Sequence changes in a minibinder against an HTH LysR-type domain-containing protein

The target was an HTH LysR-type domain-containing protein, from a family of bacterial transcriptional regulators. The site lay outside its helix-turn-helix region and comprised strands, helices and loops bearing both hydrophobic and charged side chains.

Target sequence: MYNHQLDTFIRAADAGSFSKAAEDLFISSTAVMKQINLLENALEVQLFHRTPRGLTLTDAGKSYYQDARFMIQYAKDAQVRAKNAMQGNESIIRIGTSLMTPSQFLLELWPQIHQVRPELKFEMVNFDNTPENAREILGNLGRNIDLVAGIFDETMLRLRSCTALELMRVPICCAVSIYHPLAQKRILSFEDLRGQRLMLMKRNWSKYVDALRDDLEANHPAVEIMDFAFYNLEVFNQCEHENALLMAVPQWEGVHPLLKILPVEWEHTIPFGLFHSPKPSPTVKKLIRTVVQVMKPEHQPKA

Starting binder sequence: DFEEEAKEIFEELARKSKGGKYTPEELAKLSFIQFMRLLSRVFGDTVSPPEYRRIINRAYWYHKRARED

All structures and binding outcomes were computed, and none was measured in the laboratory. Each mutant was built on, and compared with, the best design so far, termed the template. The helical binder had 69 residues, so every residue numbered above 69 belongs to the target and all others named here belong to the binder.

1. Here isoleucine in place of Phe2, leucine in place of Phe32 and lysine in place of both Arg53 and Arg65 greatly lowered predicted binding. In the template, Phe2 lay against target Ile187 and Glu265, Phe32 against Val170, Pro250 and Gln251, and the arginines against Thr269 and Arg186. The mutant could not be placed reliably, and no single change could be blamed.

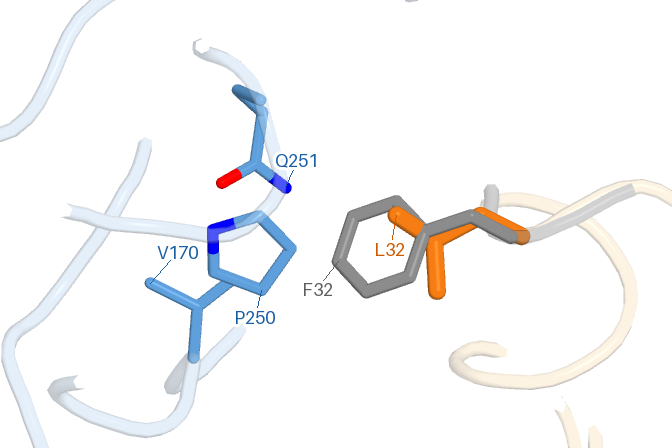
Leucine (orange) in place of Phe32 (gray), with target Val170, Pro250 and Gln251 (blue). In every panel, a dashed line is a polar contact in that particular model; the description keeps to bonds found in a majority of the models.

2. Phenylalanine in place of Lys18, with alanine in place of Arg37, was predicted to be favorable for binding, and this mutant became the template. Lys18 had only grazed target Glu298, whereas the ring rested on Pro297, Glu298 and Gln300, and binder Lys21 and Tyr22 gained contact with Lys302. These gains apparently outweighed losing the hydrogen bonds from Arg37 to Gln112 and the Val294 backbone.

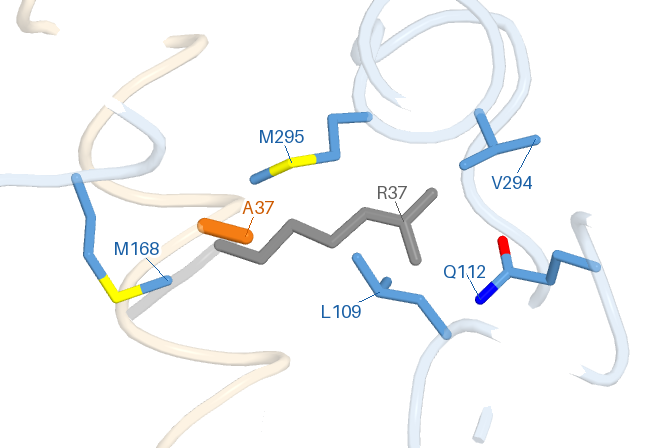
Alanine in place of Arg37, with target Gln112, Val294 and Met295.

3. With isoleucine in place of Tyr60 and tyrosine in place of Trp61, predicted affinity sank far below the template's. Tyr60 had covered target Pro171, Pro250 and Pro263, and Trp61 had met Ile187 and Pro263. Aromatic rings stack well on prolines, so losing the ring at position 60 was a plausible cause, although no dependable complex was obtained.

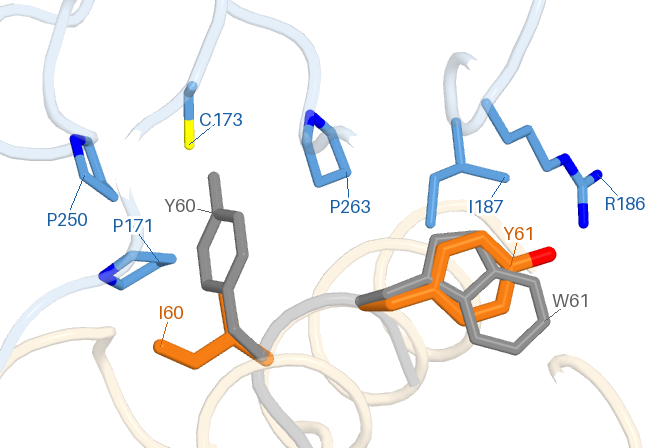
Isoleucine in place of Tyr60 and tyrosine in place of Trp61, with target Pro171, Ile187, Pro250 and Pro263.

4. After serine in place of Phe18 and lysine in place of Arg58, modelled binding moved downward. Serine made no stable contact, binder Tyr22 left target Lys302, and the salt bridge from position 58 to Glu267 dwindled to a marginal contact. Either change could have contributed.

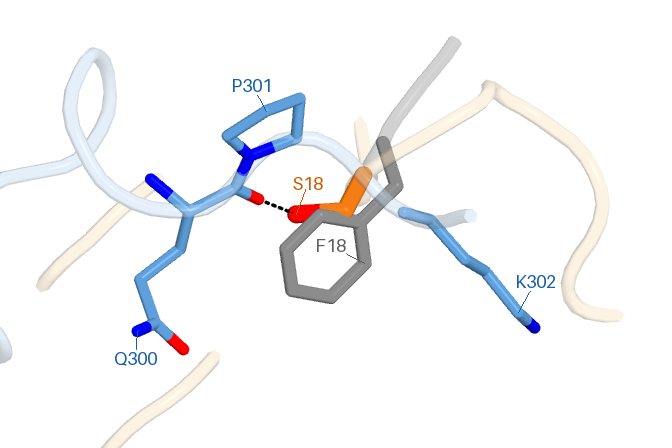
Serine in place of Phe18, with target Gln300, Pro301 and Lys302, the old binder superposed on the new pose.

5. The mutant with tryptophan in place of Glu26 and leucine in place of Arg53 was expected to bind far less strongly. Glu26 had formed a salt bridge with target Lys302, and Arg53 had lain along Thr269. The mutant's position was too uncertain for contacts to explain the drop.

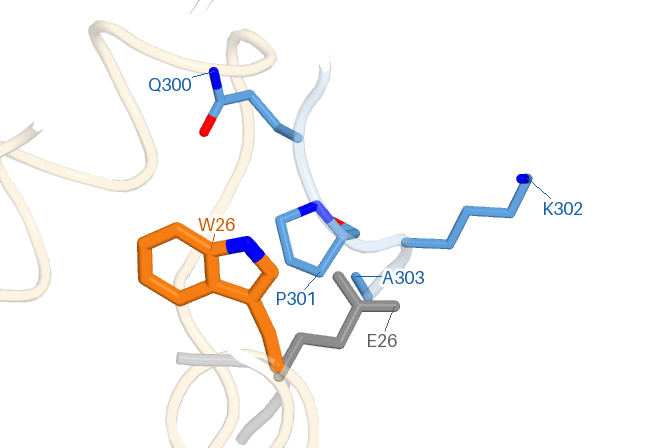
Tryptophan in place of Glu26, with target Gln300 through Ala303.

6. Here lysine in place of Phe2, aspartate in place of both Glu26 and Asn57, and tyrosine in place of Ile33 sharply lowered computed binding. In the template, Ile33 touched target Phe105, Glu108 and Met168, and Asn57 hydrogen-bonded to the backbone of Trp266 and His268. No reliable complex emerged, but new charges beside that backbone or, at position 2, beside hydrophobic Ile187 may have been costly.

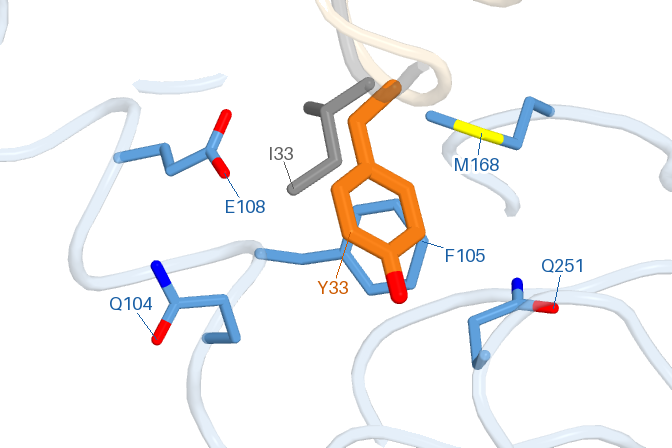
Tyrosine in place of Ile33, superposed on the earlier design's pose, with target Phe105, Glu108 and Met168.

7. Isoleucine in place of Phe18, with leucine in place of Glu26, was predicted to be about neutral for binding, and the template was kept. Neither new side chain held a contact, and binder positions 21, 22 and 26 all let go of target Lys302. These contacts therefore seemed dispensable, which cast suspicion on the Arg58 change in mutant 4.

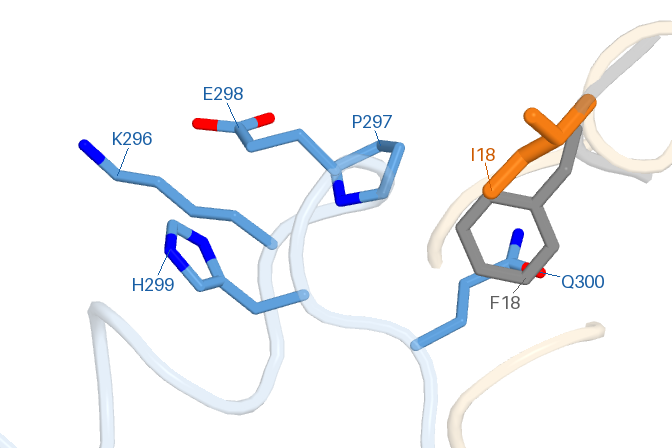
Isoleucine in place of Phe18, with target Pro297, Glu298 and Gln300.

8. With arginine in place of Gln34 and tyrosine in place of Trp61, predicted affinity rose above the template's, and both changes were carried forward. Gln34 had merely brushed target Ala303, but the longer arginine hydrogen-bonded to Gln112 and the Val294 backbone, the former partners of Arg37. Tyr61 kept contact with Ile187 and Pro263 and added Arg186. Its acceptance here suggested that mutant 3 had suffered mainly at position 60.

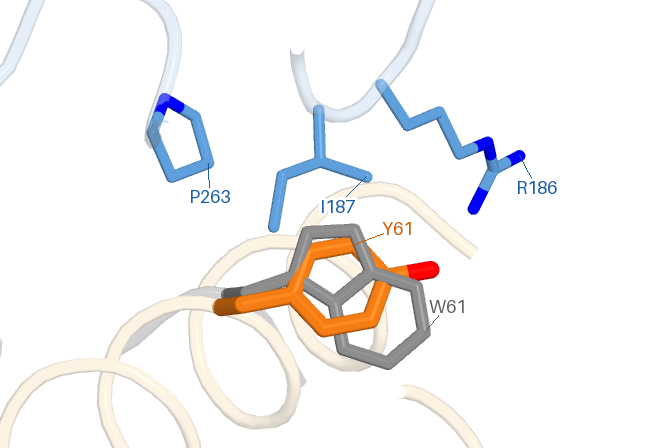
Tyrosine in place of Trp61, with target Arg186, Ile187 and Pro263.

9. After phenylalanine in place of Met36, asparagine in place of Arg53, leucine in place of Tyr61 and glutamine in place of Arg65, modelled binding moved downward. Phe36 and Gln65 stayed on target Met168 and Arg186, respectively, and Asn53 added a hydrogen bond to Thr269. However, Leu61 retained only Ile187, and binder Ile33 left Glu108. The missing ring at position 61 was one possible cause.

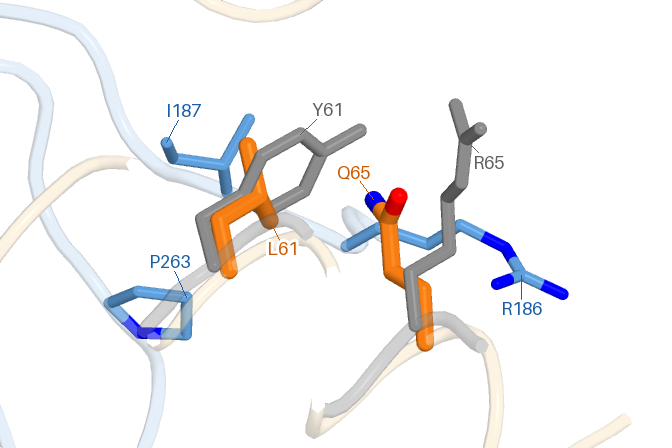
Leucine in place of Tyr61 and glutamine in place of Arg65, with target Arg186, Ile187 and Pro263.

10. The mutant with alanine in place of Ser31 and serine in place of Asp69 was expected to bind much less strongly. It lacked both the hydroxyl that had bonded to target Glu108 and the carboxylate that had paired with Arg186. One or both polar links probably mattered, although the mutant yielded no trustworthy complex to inspect.

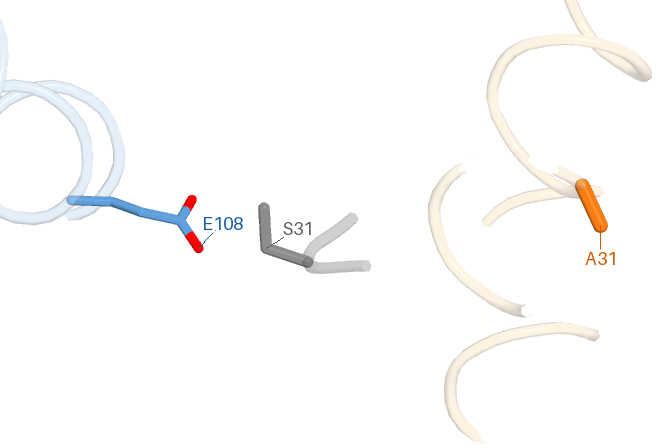
Alanine in place of Ser31, superposed on the earlier design's pose, with target Glu108.

11. Here valine in place of Tyr60 and tyrosine in place of Asp69 greatly lowered predicted binding. Tyr60 had spanned target Pro171, Cys173, Pro250 and Pro263, whereas the small valine reached only Pro171. Tyr69 found nothing to replace the Arg186 salt bridge, and binder Phe32 and Ile33 lost Gln251 and Glu108, respectively. The result echoed mutants 3 and 10 without separating the two positions.

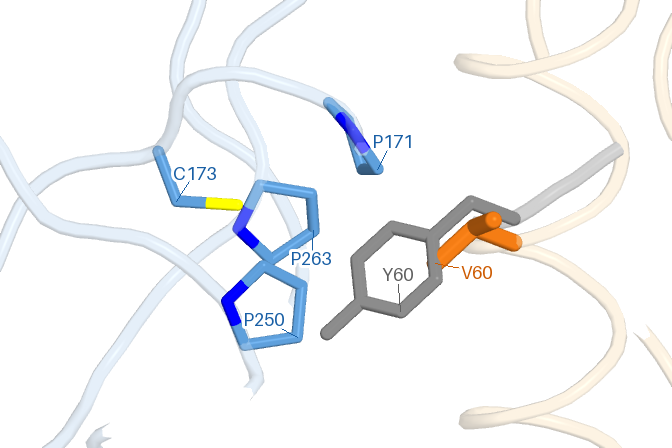
Valine in place of Tyr60, with target Pro171, Cys173, Pro250 and Pro263.

12. Tyrosine in place of each of Phe2, Ile33 and Ser40, with histidine in place of Arg41, was predicted to be favorable for binding, and this mutant became the template. Tyr33 kept target Phe105 and Met168 while exchanging Glu108 and Met295 for Gln104, Gln251 and Phe272, an aromatic and polar setting that plausibly suited tyrosine. Tyr40 reached Glu166, Leu167 and Met168, where serine had made no lasting contact. Tyr2 and His41 kept their predecessors' partners. No change was isolated, but Tyr33, also present in mutant 6, was evidently acceptable in this background.

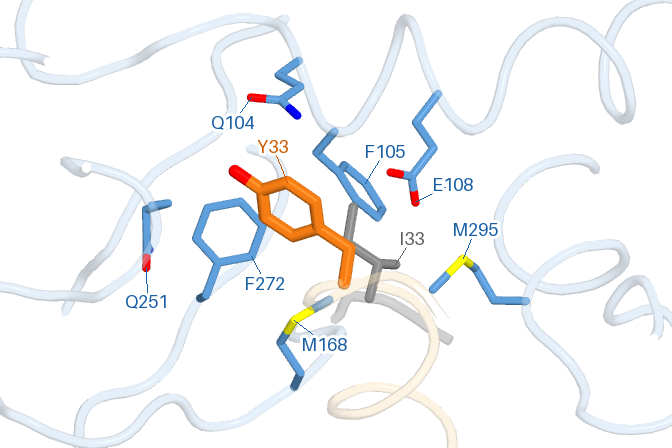
Tyrosine in place of Ile33, with target Gln104, Phe105, Met168, Gln251 and Phe272.

13. With isoleucine in place of Tyr33 and threonine in place of Met36, computed affinity fell below the template's. Isoleucine regained target Met295 but gave up Gln104, Gln251 and Phe272, while Thr36 still touched Met168. This supported a role for the ring at position 33, although the shorter side chain at 36 may also have contributed.

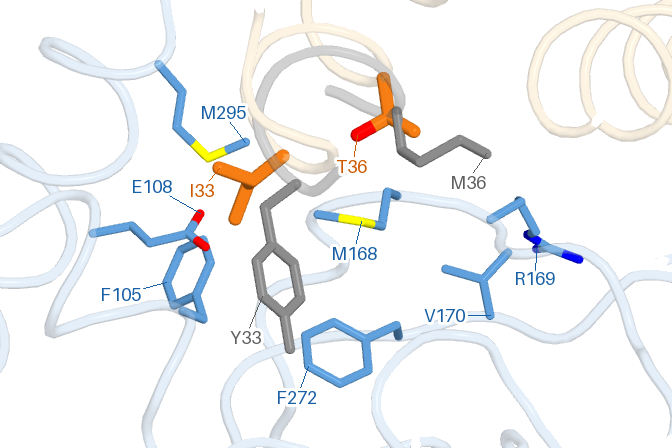
Isoleucine in place of Tyr33 and threonine in place of Met36, with target Phe105, Met168, Phe272 and Met295.

14. After leucine in place of Phe18 and serine in place of Tyr40, modelled binding moved neither up nor down appreciably, and the template was kept. Leucine preserved contact with target Pro297 and added Glu298, while serine lost Glu166 and scarcely reached Leu167 and Met168. Either Tyr40 added little, or gains elsewhere, including a restored hydrogen bond from binder Asn57 to the Trp266 backbone, offset its loss.

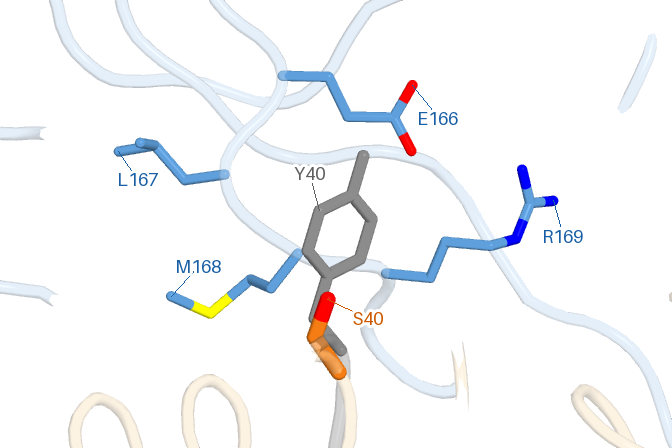
Serine in place of Tyr40, with target Glu166 through Arg169.

15. The mutant with asparagine in place of Tyr40 and glutamate in place of Arg65 was expected to bind less strongly. Glu65 turned a like-charge approach to target Arg186 into a salt bridge, normally an advantage. Asn40 only skimmed Leu167, but a similar loss had been tolerated in mutant 14. Binder Lys21 and Arg34 also lost hydrogen bonds to Gln300, yet the contacts offered no clear explanation.

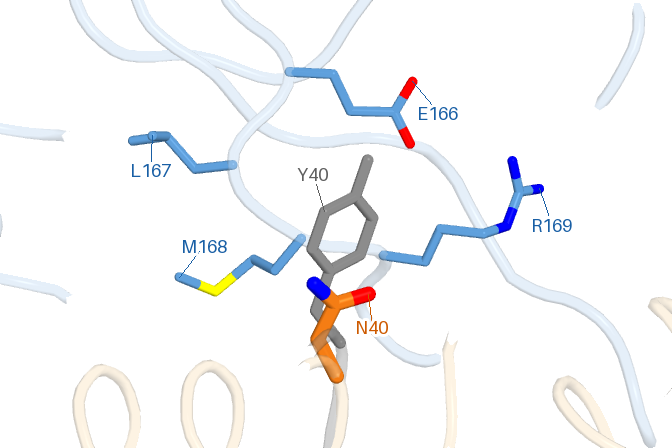
Asparagine in place of Tyr40, with target Glu166 through Arg169.

16. Here arginine in place of Lys21 and aspartate in place of Tyr33 lowered predicted binding. Arg21 preserved the hydrogen bonds to the backbone of target Pro297 and Gln300 and added contacts with Glu298 and Lys302. Asp33 touched Phe105 and hydrogen-bonded to Gln251, but lost Gln104, Met168 and Phe272 and brought its negative charge close to Glu108. Repulsion and reduced packing at position 33 were the likelier cause.

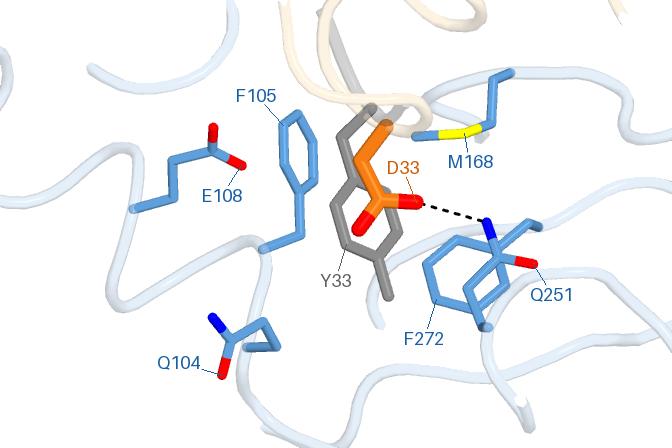
Aspartate in place of Tyr33, with target Phe105, Glu108, Met168 and Gln251.

The best design was mutant 12, which was predicted to bind far better than the starting binder. It had accumulated Tyr2, Phe18, Tyr33, Arg34, Ala37, Tyr40, His41 and Tyr61.

Final binder sequence: DYEEEAKEIFEELARKSFGGKYTPEELAKLSFYRFMALLYHVFGDTVSPPEYRRIINRAYYYHKRARED

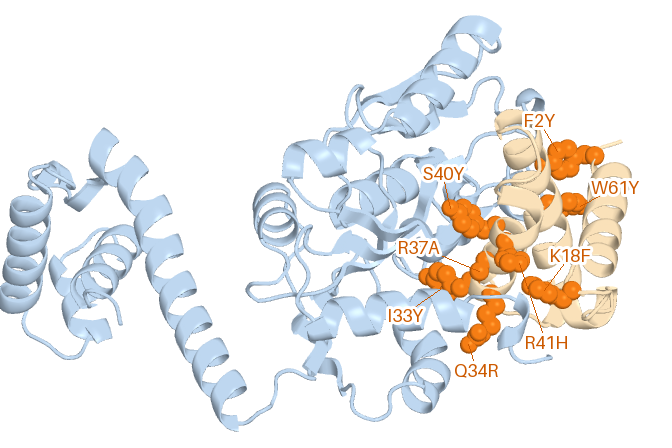
The final complex, with the target pale blue, the binder pale orange and side chains differing from the start as orange spheres.

Because changes always came in groups, the preferences at each position remained inferences. The predictions favored an interface carried by the binder's third and fourth helices, with aromatic rings on the target's hydrophobic patches: Tyr60 on Pro171, Pro250 and Pro263, Phe32 on Val170 and Pro250, and Tyr33 among Phe105, Met168 and Phe272. Rings at position 61 and, from the first helix, position 2 covered Ile187. Around these, the favored designs had polar partners for the target: Ser31 for Glu108, Arg34 for Gln112, Asn57 for the His268 backbone, Arg58 for Glu267 and Asp69 for Arg186. They also kept Met36 on Met168 and Arg53 on Thr269, whereas positions 18 and 40 appeared more tolerant.

The predictions disfavored mutants with aliphatic side chains at position 60 or 61, an acid at position 33 near target Glu108, or no carboxylate at position 69. Replacing Arg65 never accompanied a predicted gain, even when it removed the like charge beside target Arg186.